Student: Which surface of the target, a bacterial BrnT family toxin, does this antibody Fv cover?

Tutor: It covers a stretch of strand, the adjoining loops and sheet, and a helix near the C-terminus. All structures and outcomes here are computed predictions, with no binding measured.

Student: Here are the sequences, numbered sequentially along each chain.

Target: MEFEWDNEKAVANFRKHGVRFEEASSVFGDALAITFNDPLHSVGEHRFLIFGVSHTGLLLVVSFAERGRRIRIISARKAARTERKIYEEDQTH

Starting Fv: VH: QVQLVQSGAEVKKPGASVKVSCKAFGYGSSLISVHWVRQAPGQGLEWVGWINSIFDAIRYAQKFQGRVTMTRDTSISTAYMELSRLRSDDTAVYYCARIQRGLHYDILAYWGQGTMVTVSS VL: DIQMTQSPSSVSASVGDRVTIACQASQSISNYLNWYQQRPGKAPQLLIYKASNLYSGVPSRFSGSGSGTDFTLTINSLQPEDFATYYCQQDYNIPTTFGGGTKLEIK

Here is the predicted structure of the unmutated complex.
């Protein structure tokens, strides 16, 4: 799986959210990740959200688009406390 | 694994409302993403709408906009669909359905047993 | 909205036959196409996701192919339990939309 992104967006995302796109890409290795169509950002380019755990153990929400066989990372942030609760509850039973 | 159990059949008069419940049981029983799909007798599947707990996002098919309300109560792992101002062509089986984690998209892996709603005068 | 067109609307076949069902999208949906089986009186069940991936527990006589706008479901060597209605679904866009269904009947 190959990843791409806009370097200016990666810098802006790290400044705003404290998450590097390199770490965000590792969420795609989480077998329990949840992927959705992005209901707020699908104009022009089809966007998805992946909700899962990075290789360092952070629970992230990553916005992406598919470009052929490449994944374009658009933004990434840490999950909010309420989102983490939902993720954890879905796994407990 | 996940089991979706819906409320029982309903018979309603035109102009009334119906509220169908969908309770999740088993592993992964939170209602992260729930779709509602209906099927009129002898007809195909028709998407009614979607509720997503993570984003607090709700989307309705255009034909139901203004008549449908989808809600959830995460404390009891239950989603609801309420359809108002019922008419005879709303007679259908109403299904809830959800994703399986690890399939990555809104792929409807788990379905409830369906709730028959009959609208007759 | 993306329109999904299935053909044929019904097909009559015998146990042991090979059947192919077509699904066409009104615009490219890449491979975001799923197939469902619905037996009479039952809820739909997932068969194939992402055009060609066999869902867990589904017999290997089922297969899917296609990308873009044209997709097929193939059932090799029909069994008695395969007589059901089949639906395609695109999950490329919201609203997700279904094909009109293909009823597979015993000859």
């Amino acid at each position: 799986m190959e990843f791409e992104w806009d370097n200016e967006k990666a810098v802006a995302n790290f400044r705003k959210h404290g998450v590097r796109f390199e770490e965000a890409s590792s969420v795609f290795g989480d077998a329990l990740a949840i992927t959705f169509n992005d209901p707020l950002h699908s104009v022009g380019e089809h966007r998805f959200l992946i909700f899962g755990v990075s290789h360092t153990g952070l629970l992230l929400v990553v916005s992406f688009a598919e470009r052929g066989r490449r994944i374009r990372i658009i933004s990434a942030r840490k999950a909010a406390r309420t989102e983490r609760k939902i993720y954890e509850e879905d796994q407990t039973h | 694994q996940v089991q979706l159990v819906q409320s029982g059949a309903e018979v309603k008069k035109p102009g009334a409302s119906v509220k169908v419940s969908c309770k999740a049981f088993g592993y992964g029983s939170s209602l992260i993403s729930v779709h509602w799909v209906r099927q009129a007798p002898g007809q195909g599947l028709e998407w009614v709408g979607w509720i997503n707990s993570i984003f607090d996002a709700i989307r309705y098919a255009q034909k139901f906009q203004g008549r449908v309300t989808m809600t959830r109560d995460t404390s009891i792992s239950t989603a609801y669909m309420e359809l108002s101002r019922l008419r005879s062509d709303d007679t259908a089986v109403y299904y809830c359905a959800r994703i399986q984690r690890g399939l990555h998209y809104d792929i409807l892996a788990y379905w409830g047993q369906g709730t028959m709603v009959t609208v007759s005068s | 909205d993306i329109q999904m067109t299935q053909s044929p609307s019904s097909v009559s076949a015998s146990v042991g036959d090979r059947v192919t069902i077509a699904c066409q999208a009104s615009q490219s949906i890449s491979n975001y196409l799923n197939w469902y089986q619905q037996r009479p009186g039952k809820a739909p069940q997932l068969l194939i996701y992402k055009a060609s991936n066999l869902y867990s527990g589904v017999p290997s006589r089922f297969s899917g192919s296609g990308s873009g706008t044209d997709f097929t479901l193939t059932i090799n060597s029909l069994q008695p339990e395969d007589f059901a209605t089949y639906y395609c679904q695109q999950d490329y866009n919201i609203p997700t939309t279904f094909g009109g269904g293909t009823k597979l009947e015993i000859k």

I'll mark binder residues VH or VL and leave target residues bare. Each round builds on the current lead, initially this Fv. What does VH S53F do?

Tutor: Predicted binding is about the same. In CDR-H2, serine only grazes I86 on the target helix, and the much larger phenylalanine does no more. The edit is not kept.

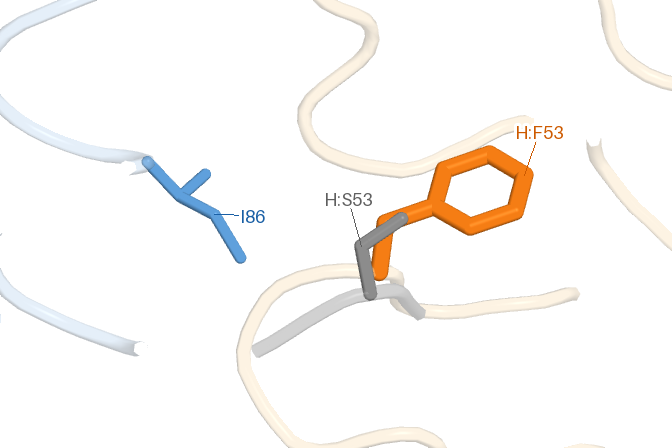
VH S53F beside I86, with the old side chain gray, the new one orange and the target blue. Here and below, any dashes link polar atoms that lie close in one sampled model; the text follows the consensus of the predictions, so the two can differ.

Student: What about VH F55L + VH R101K + VL I94L?

Tutor: Again, predicted binding holds level, so the current lead stands. In CDR-H3, VH K101 loses arginine's hydrogen bonds to L32 and Y87 but preserves the salt bridge to D90. VH L55 still meets F36 and L49 while adding D38 and L40, and VL L94 shifts from N37 to P39. Conserving charge and hydrophobic character may be why the set is tolerated.

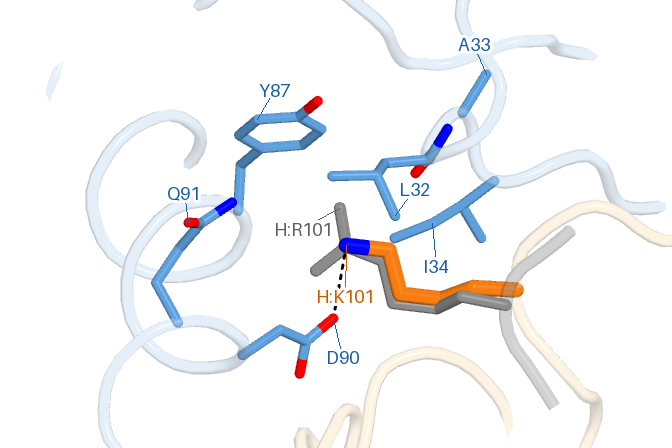
VH R101K among L32, I34, Y87 and D90.

Student: And VH R101E?

Tutor: This variant is predicted to bind more weakly. Arginine lies against I34, Y87 and Q91, hydrogen bonds to the L32 backbone and pairs with D90. Glutamate manages only a hydrogen bond to Q91. Losing that network and placing a negative charge near D90 probably both hurt, and arginine stays.

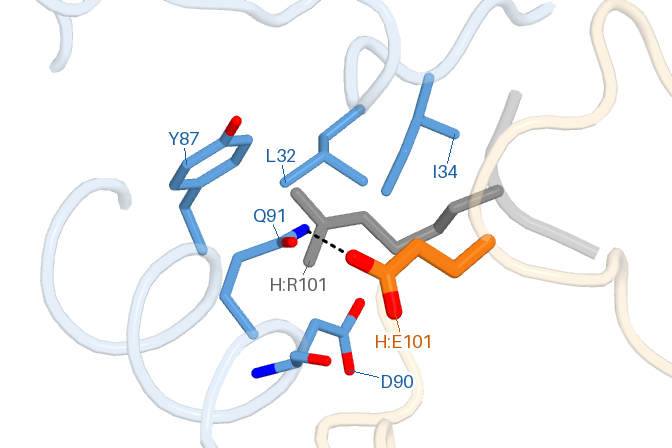
VH R101E with L32, I34, Y87, D90 and Q91.

Student: How does VH I32Y + VH R101T + VH G102Y fare?

Tutor: Predicted binding is weaker, and the set is dropped. VH T101 touches D90 but cannot form a salt bridge. VH Y102 reaches H93 and gives up glycine's backbone hydrogen bond with A33. In CDR-H1, VH Y32 leaves I34 and hydrogen bonds to D90, while VH S30 loses its hold on D90. The blame cannot be assigned to any one edit.

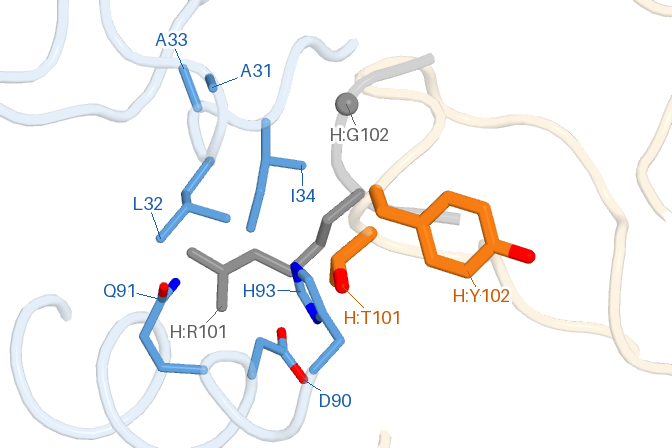
VH R101T + VH G102Y near A33, I34, D90 and H93.

Student: What happens with VH I54L?

Tutor: There is no real change in predicted binding. This CDR-H2 side chain rests against F36, F51 and E83, and leucine keeps those neighbours while adding I86. The largely hydrophobic patch seems to accept either isomer. The current lead retains isoleucine.

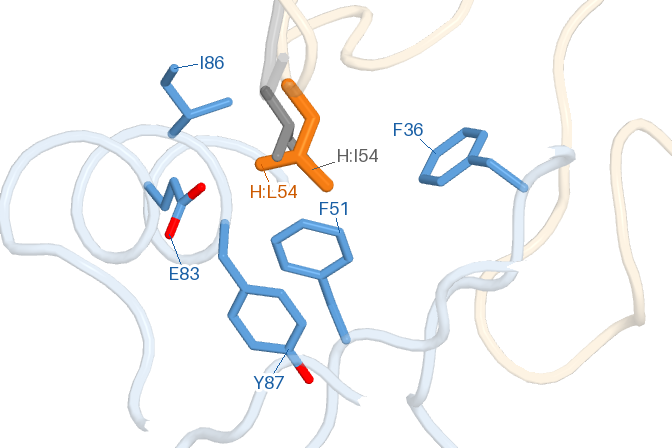
VH I54L with F36, F51, E83, I86 and Y87.

Student: And the round with VH S29G + VH S30H + VL Y92T?

Tutor: It is predicted to bind about as tightly, and is not carried forward. VH position 29 only brushes D90 either way. VH H30 hydrogen bonds to D90 through its backbone, replacing serine's side-chain bond, and also touches E89. In CDR-L3, VL T92 stays against H46, although the hydrogen bonds to H46 from this position and VL N93 disappear.

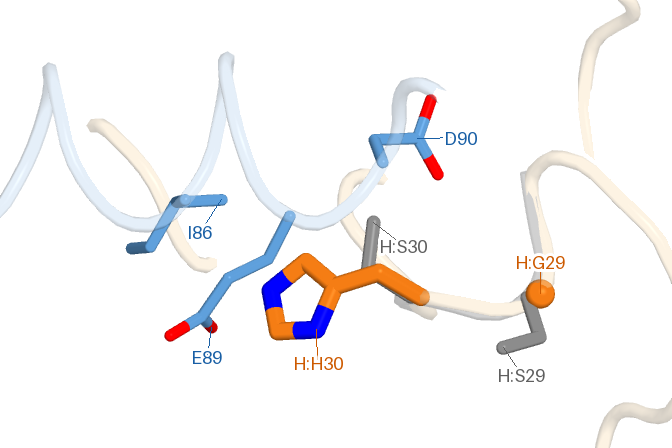
VH S29G + VH S30H near I86, E89 and D90.

Student: What does VH R59Y give?

Tutor: Much the same predicted binding, so the current lead is unchanged. Arginine leans on P39 in a target loop and hydrogen bonds to its backbone. Tyrosine keeps only the packing, which suggests that the bond is dispensable.

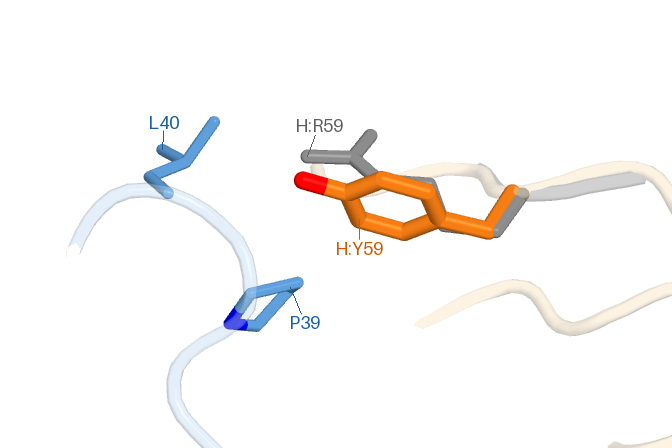
VH R59Y beside P39 and L40.

Student: How about VH A57D + VH D106Y + VL D91R?

Tutor: Predicted binding hardly moves, and none of these is kept. VH D57 loses alanine's contact with P39, and VH Y106 finds no steady partner where aspartate skims T35, F36 and N37. VL R91 still hydrogen bonds to N37 through its own backbone, which may explain why a charge reversal is tolerated there.

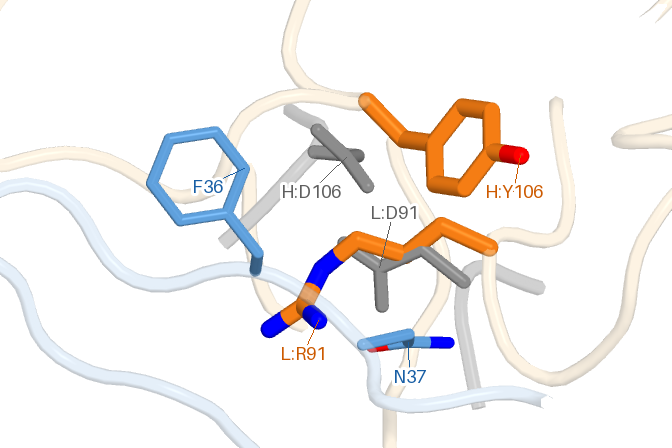
VL D91R + VH D106Y with F36 and N37.

Student: And VH R59F?

Tutor: This too leaves predicted binding about level. Like tyrosine, phenylalanine sits against P39 without arginine's hydrogen bond. Aromatic rings generally pack well against proline, but that brings no evident advantage here, and arginine remains.

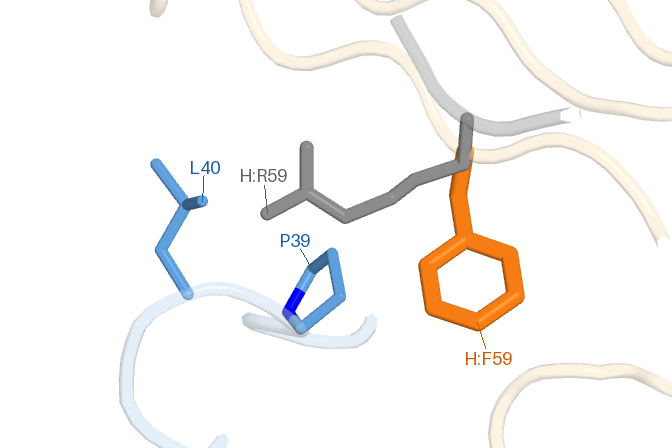
VH R59F beside P39 and L40.

Student: What comes of VH Y105D?

Tutor: Predicted binding is stronger, and this becomes the current lead. Tyrosine at this CDR-H3 position contacts T35 and F48 and hydrogen bonds to E66. Aspartate instead lies against F36 and makes a backbone-to-backbone hydrogen bond with T35. The loop appears to settle differently along the target strand, with VH I99 now touching I34, although VH I32 loses F36 and I86.

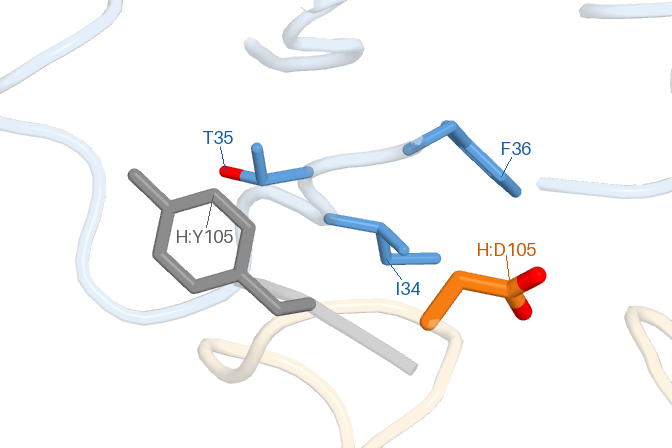
VH Y105D near I34, T35 and F36, with the old binder laid onto the new pose.

Student: On that background, what does VH G102I do?

Tutor: The design is predicted to bind more weakly, so glycine stays. Its backbone bond with A33 is lost, isoleucine makes no lasting contact, and the bond between VH D105 and T35 goes too. The earlier tyrosine here also loses the A33 bond, so the loop may need glycine's small size or backbone freedom.

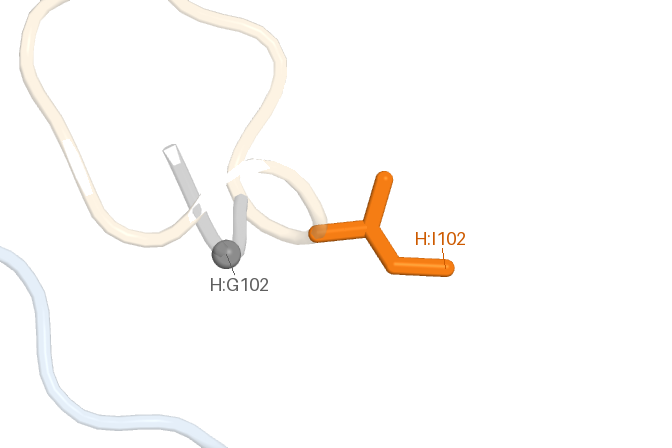
VH G102I, with the old binder laid onto the new pose and no target residue near enough to draw.

Student: What about VH I32Y + VH I54V + VH H104Q?

Tutor: Predicted binding is weaker than for the current lead, which stands. VH Y32 adds I86 and a hydrogen bond to D90, VH V54 trades E83 for I86, and VH Q104 keeps T35 but loses F36. Hydrogen bonds from VH S30 to D90 and from VH R101 to Y87 also vanish. Both sets containing VH I32Y cost VH S30 that bond, hinting at competition for D90, though neither isolates the tyrosine.

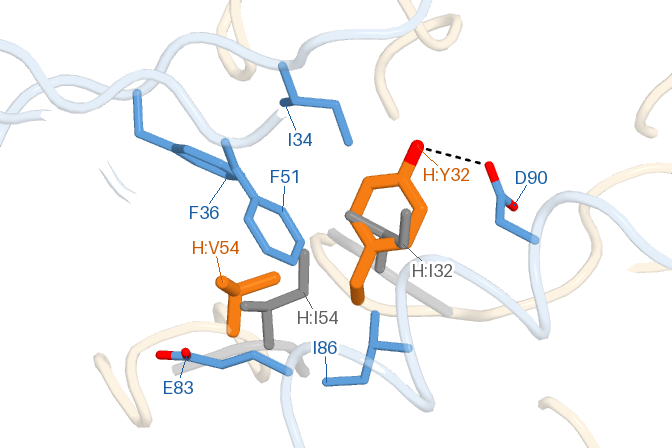
VH I32Y + VH I54V among I34, F36, F51, E83, I86 and D90.

Student: And VH H104L alone?

Tutor: It is predicted to bind more weakly, and histidine is retained. Leucine touches T35 and F36 just as histidine does, so the local contacts don't explain the result. Farther off, VL Y92 loses contact with F48.

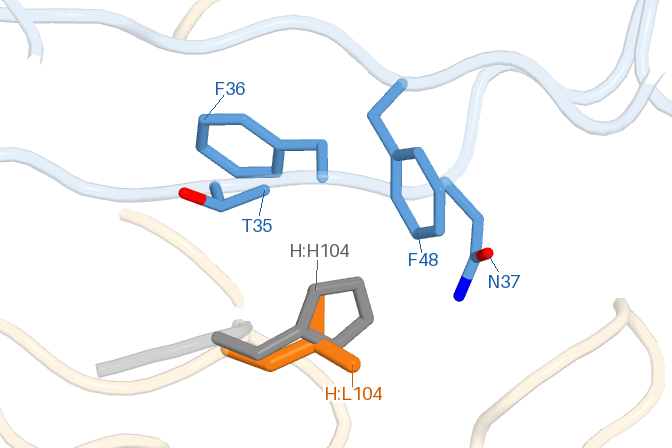
VH H104L with T35, F36, N37 and F48.

Student: How does VH S53F + VH I99G + VL D91N turn out?

Tutor: This combination is predicted to bind more tightly, and all three edits enter the current lead. VH F53 has less contact with I86 than serine has, VH G99 gives up I34, and VL N91 keeps the backbone bond to N37. The gains lie elsewhere, as VH I32 and VH N52 meet F36 and VH R59 meets P39. The loops may be seating better, but no single edit can take the credit, and VH S53F alone is neutral in the starting Fv.

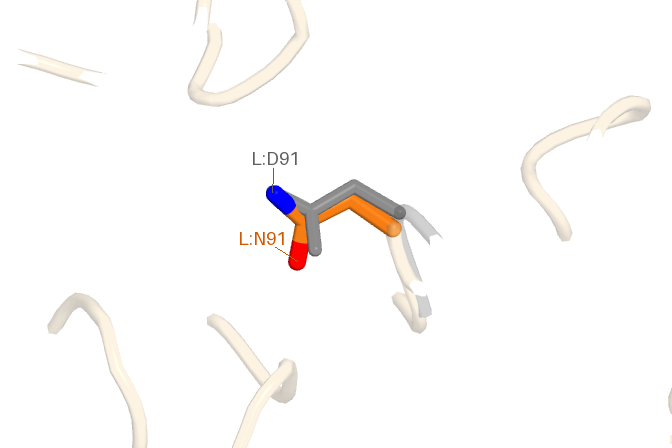
VL D91N, with no target residue close enough to be drawn.

Student: What if tyrosine returns, with VH D105Y?

Tutor: Predicted binding is weaker, so aspartate stays. Tyrosine keeps the backbone bond with T35 but lies against I34 instead of F36. At the helix, VH R98 loses its salt bridge to D90, and VH S30 and VH I32 no longer pack against that residue. The T35 bond alone therefore seems insufficient to explain aspartate's advantage.

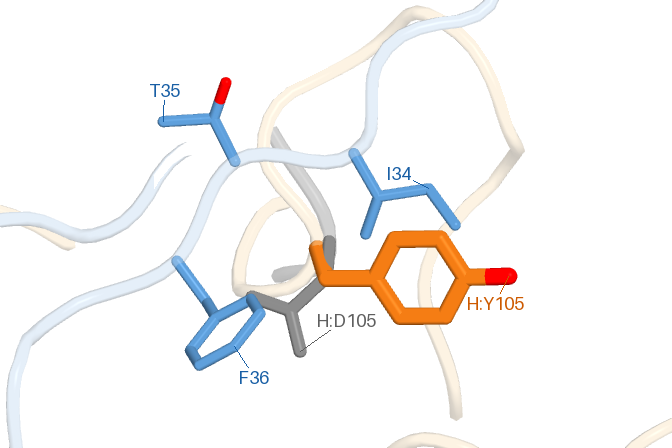
VH D105Y beside I34, T35 and F36.

Student: What is the effect of VH A57E?

Tutor: Predicted binding is stronger, making this the current lead. Alanine in CDR-H2 rests on P39, whereas glutamate only skims P39 and L40. VH F55 gains contact with E83, but VH W50 leaves P39 and VH R59 loses its hydrogen bond there. These contacts offer no clear reason for the gain.

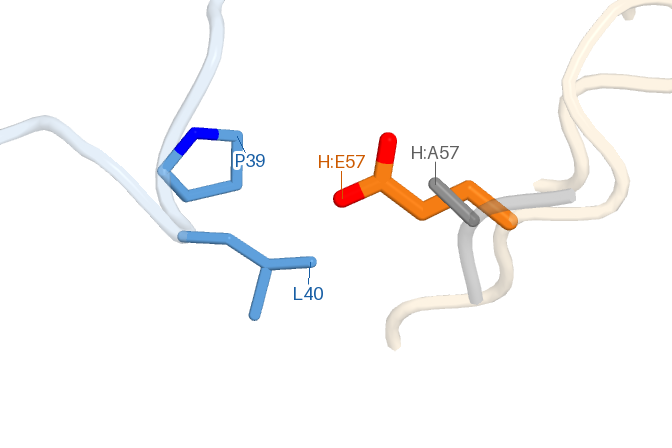
VH A57E near P39 and L40.

Student: And VH D105T?

Tutor: With threonine the Fv is predicted to bind more weakly, so the edit is set aside. Both the T35 backbone bond and the F36 contact survive. Aspartate's charge or its influence on loop shape may matter, which would also fit the tyrosine results, but the contacts don't settle it.

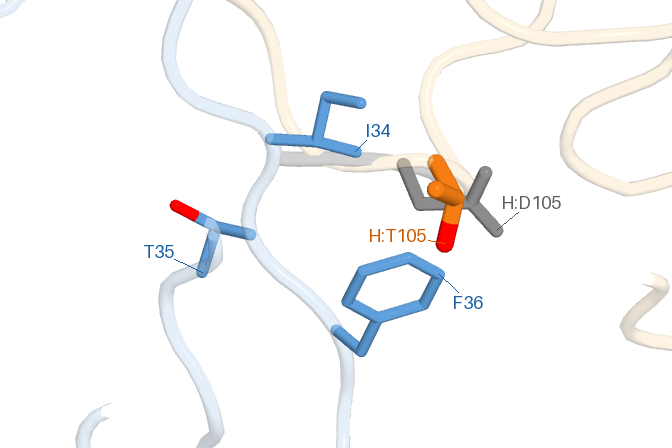
VH D105T beside I34, T35 and F36.

Student: Which design ranks highest overall?

Tutor: The one carrying VH S53F + VH A57E + VH I99G + VH Y105D + VL D91N. It is predicted to bind far more tightly than the starting Fv, and its interface is modelled with confidence.

Its sequence: VH: QVQLVQSGAEVKKPGASVKVSCKAFGYGSSLISVHWVRQAPGQGLEWVGWINFIFDEIRYAQKFQGRVTMTRDTSISTAYMELSRLRSDDTAVYYCARGQRGLHDDILAYWGQGTMVTVSS VL: DIQMTQSPSSVSASVGDRVTIACQASQSISNYLNWYQQRPGKAPQLLIYKASNLYSGVPSRFSGSGSGTDFTLTINSLQPEDFATYYCQQNYNIPTTFGGGTKLEIK

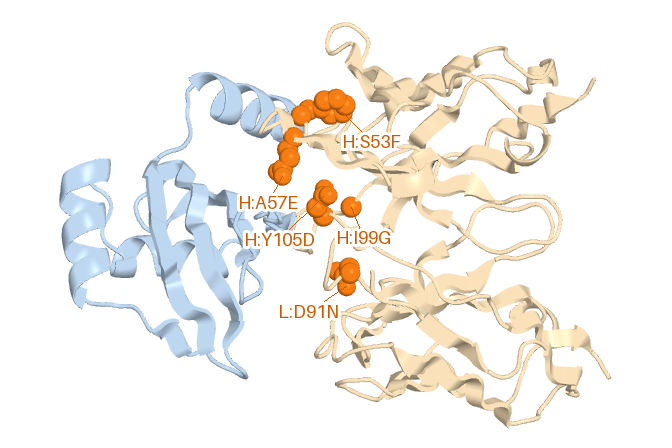
The whole final complex, with the target pale blue, the binder pale orange and side chains that differ from the start as orange spheres.

Student: So what does this target want from a binder?

Tutor: The predictions favor a CDR-H3 that pairs its backbone with A33 and T35, using glycine at VH 102, histidine at VH 104 and aspartate at VH 105. They also favor positive charge beside D90, supplied by VH R98 and VH R101, with VH S30 adding hydrogen bonds. Lysine at VH 101 is tolerated within a combined edit.

Hydrophobic side chains at VH 32, VH 54 and VH 55 cover the patch formed by I34, F36, L49, F51 and I86, while VL contributes hydrogen bonds to N37, H46 and E66. Glutamate is preferred to alanine at VH 57, and VH 59 accepts arginine, tyrosine or phenylalanine. VH F53, VH G99 and VL N91 are supported only as a group.

The predictions argue against an acidic residue at VH 101, bulk at VH 102, leucine at VH 104, and tyrosine or threonine at VH 105, all in the loop that spans the target's strand and helix.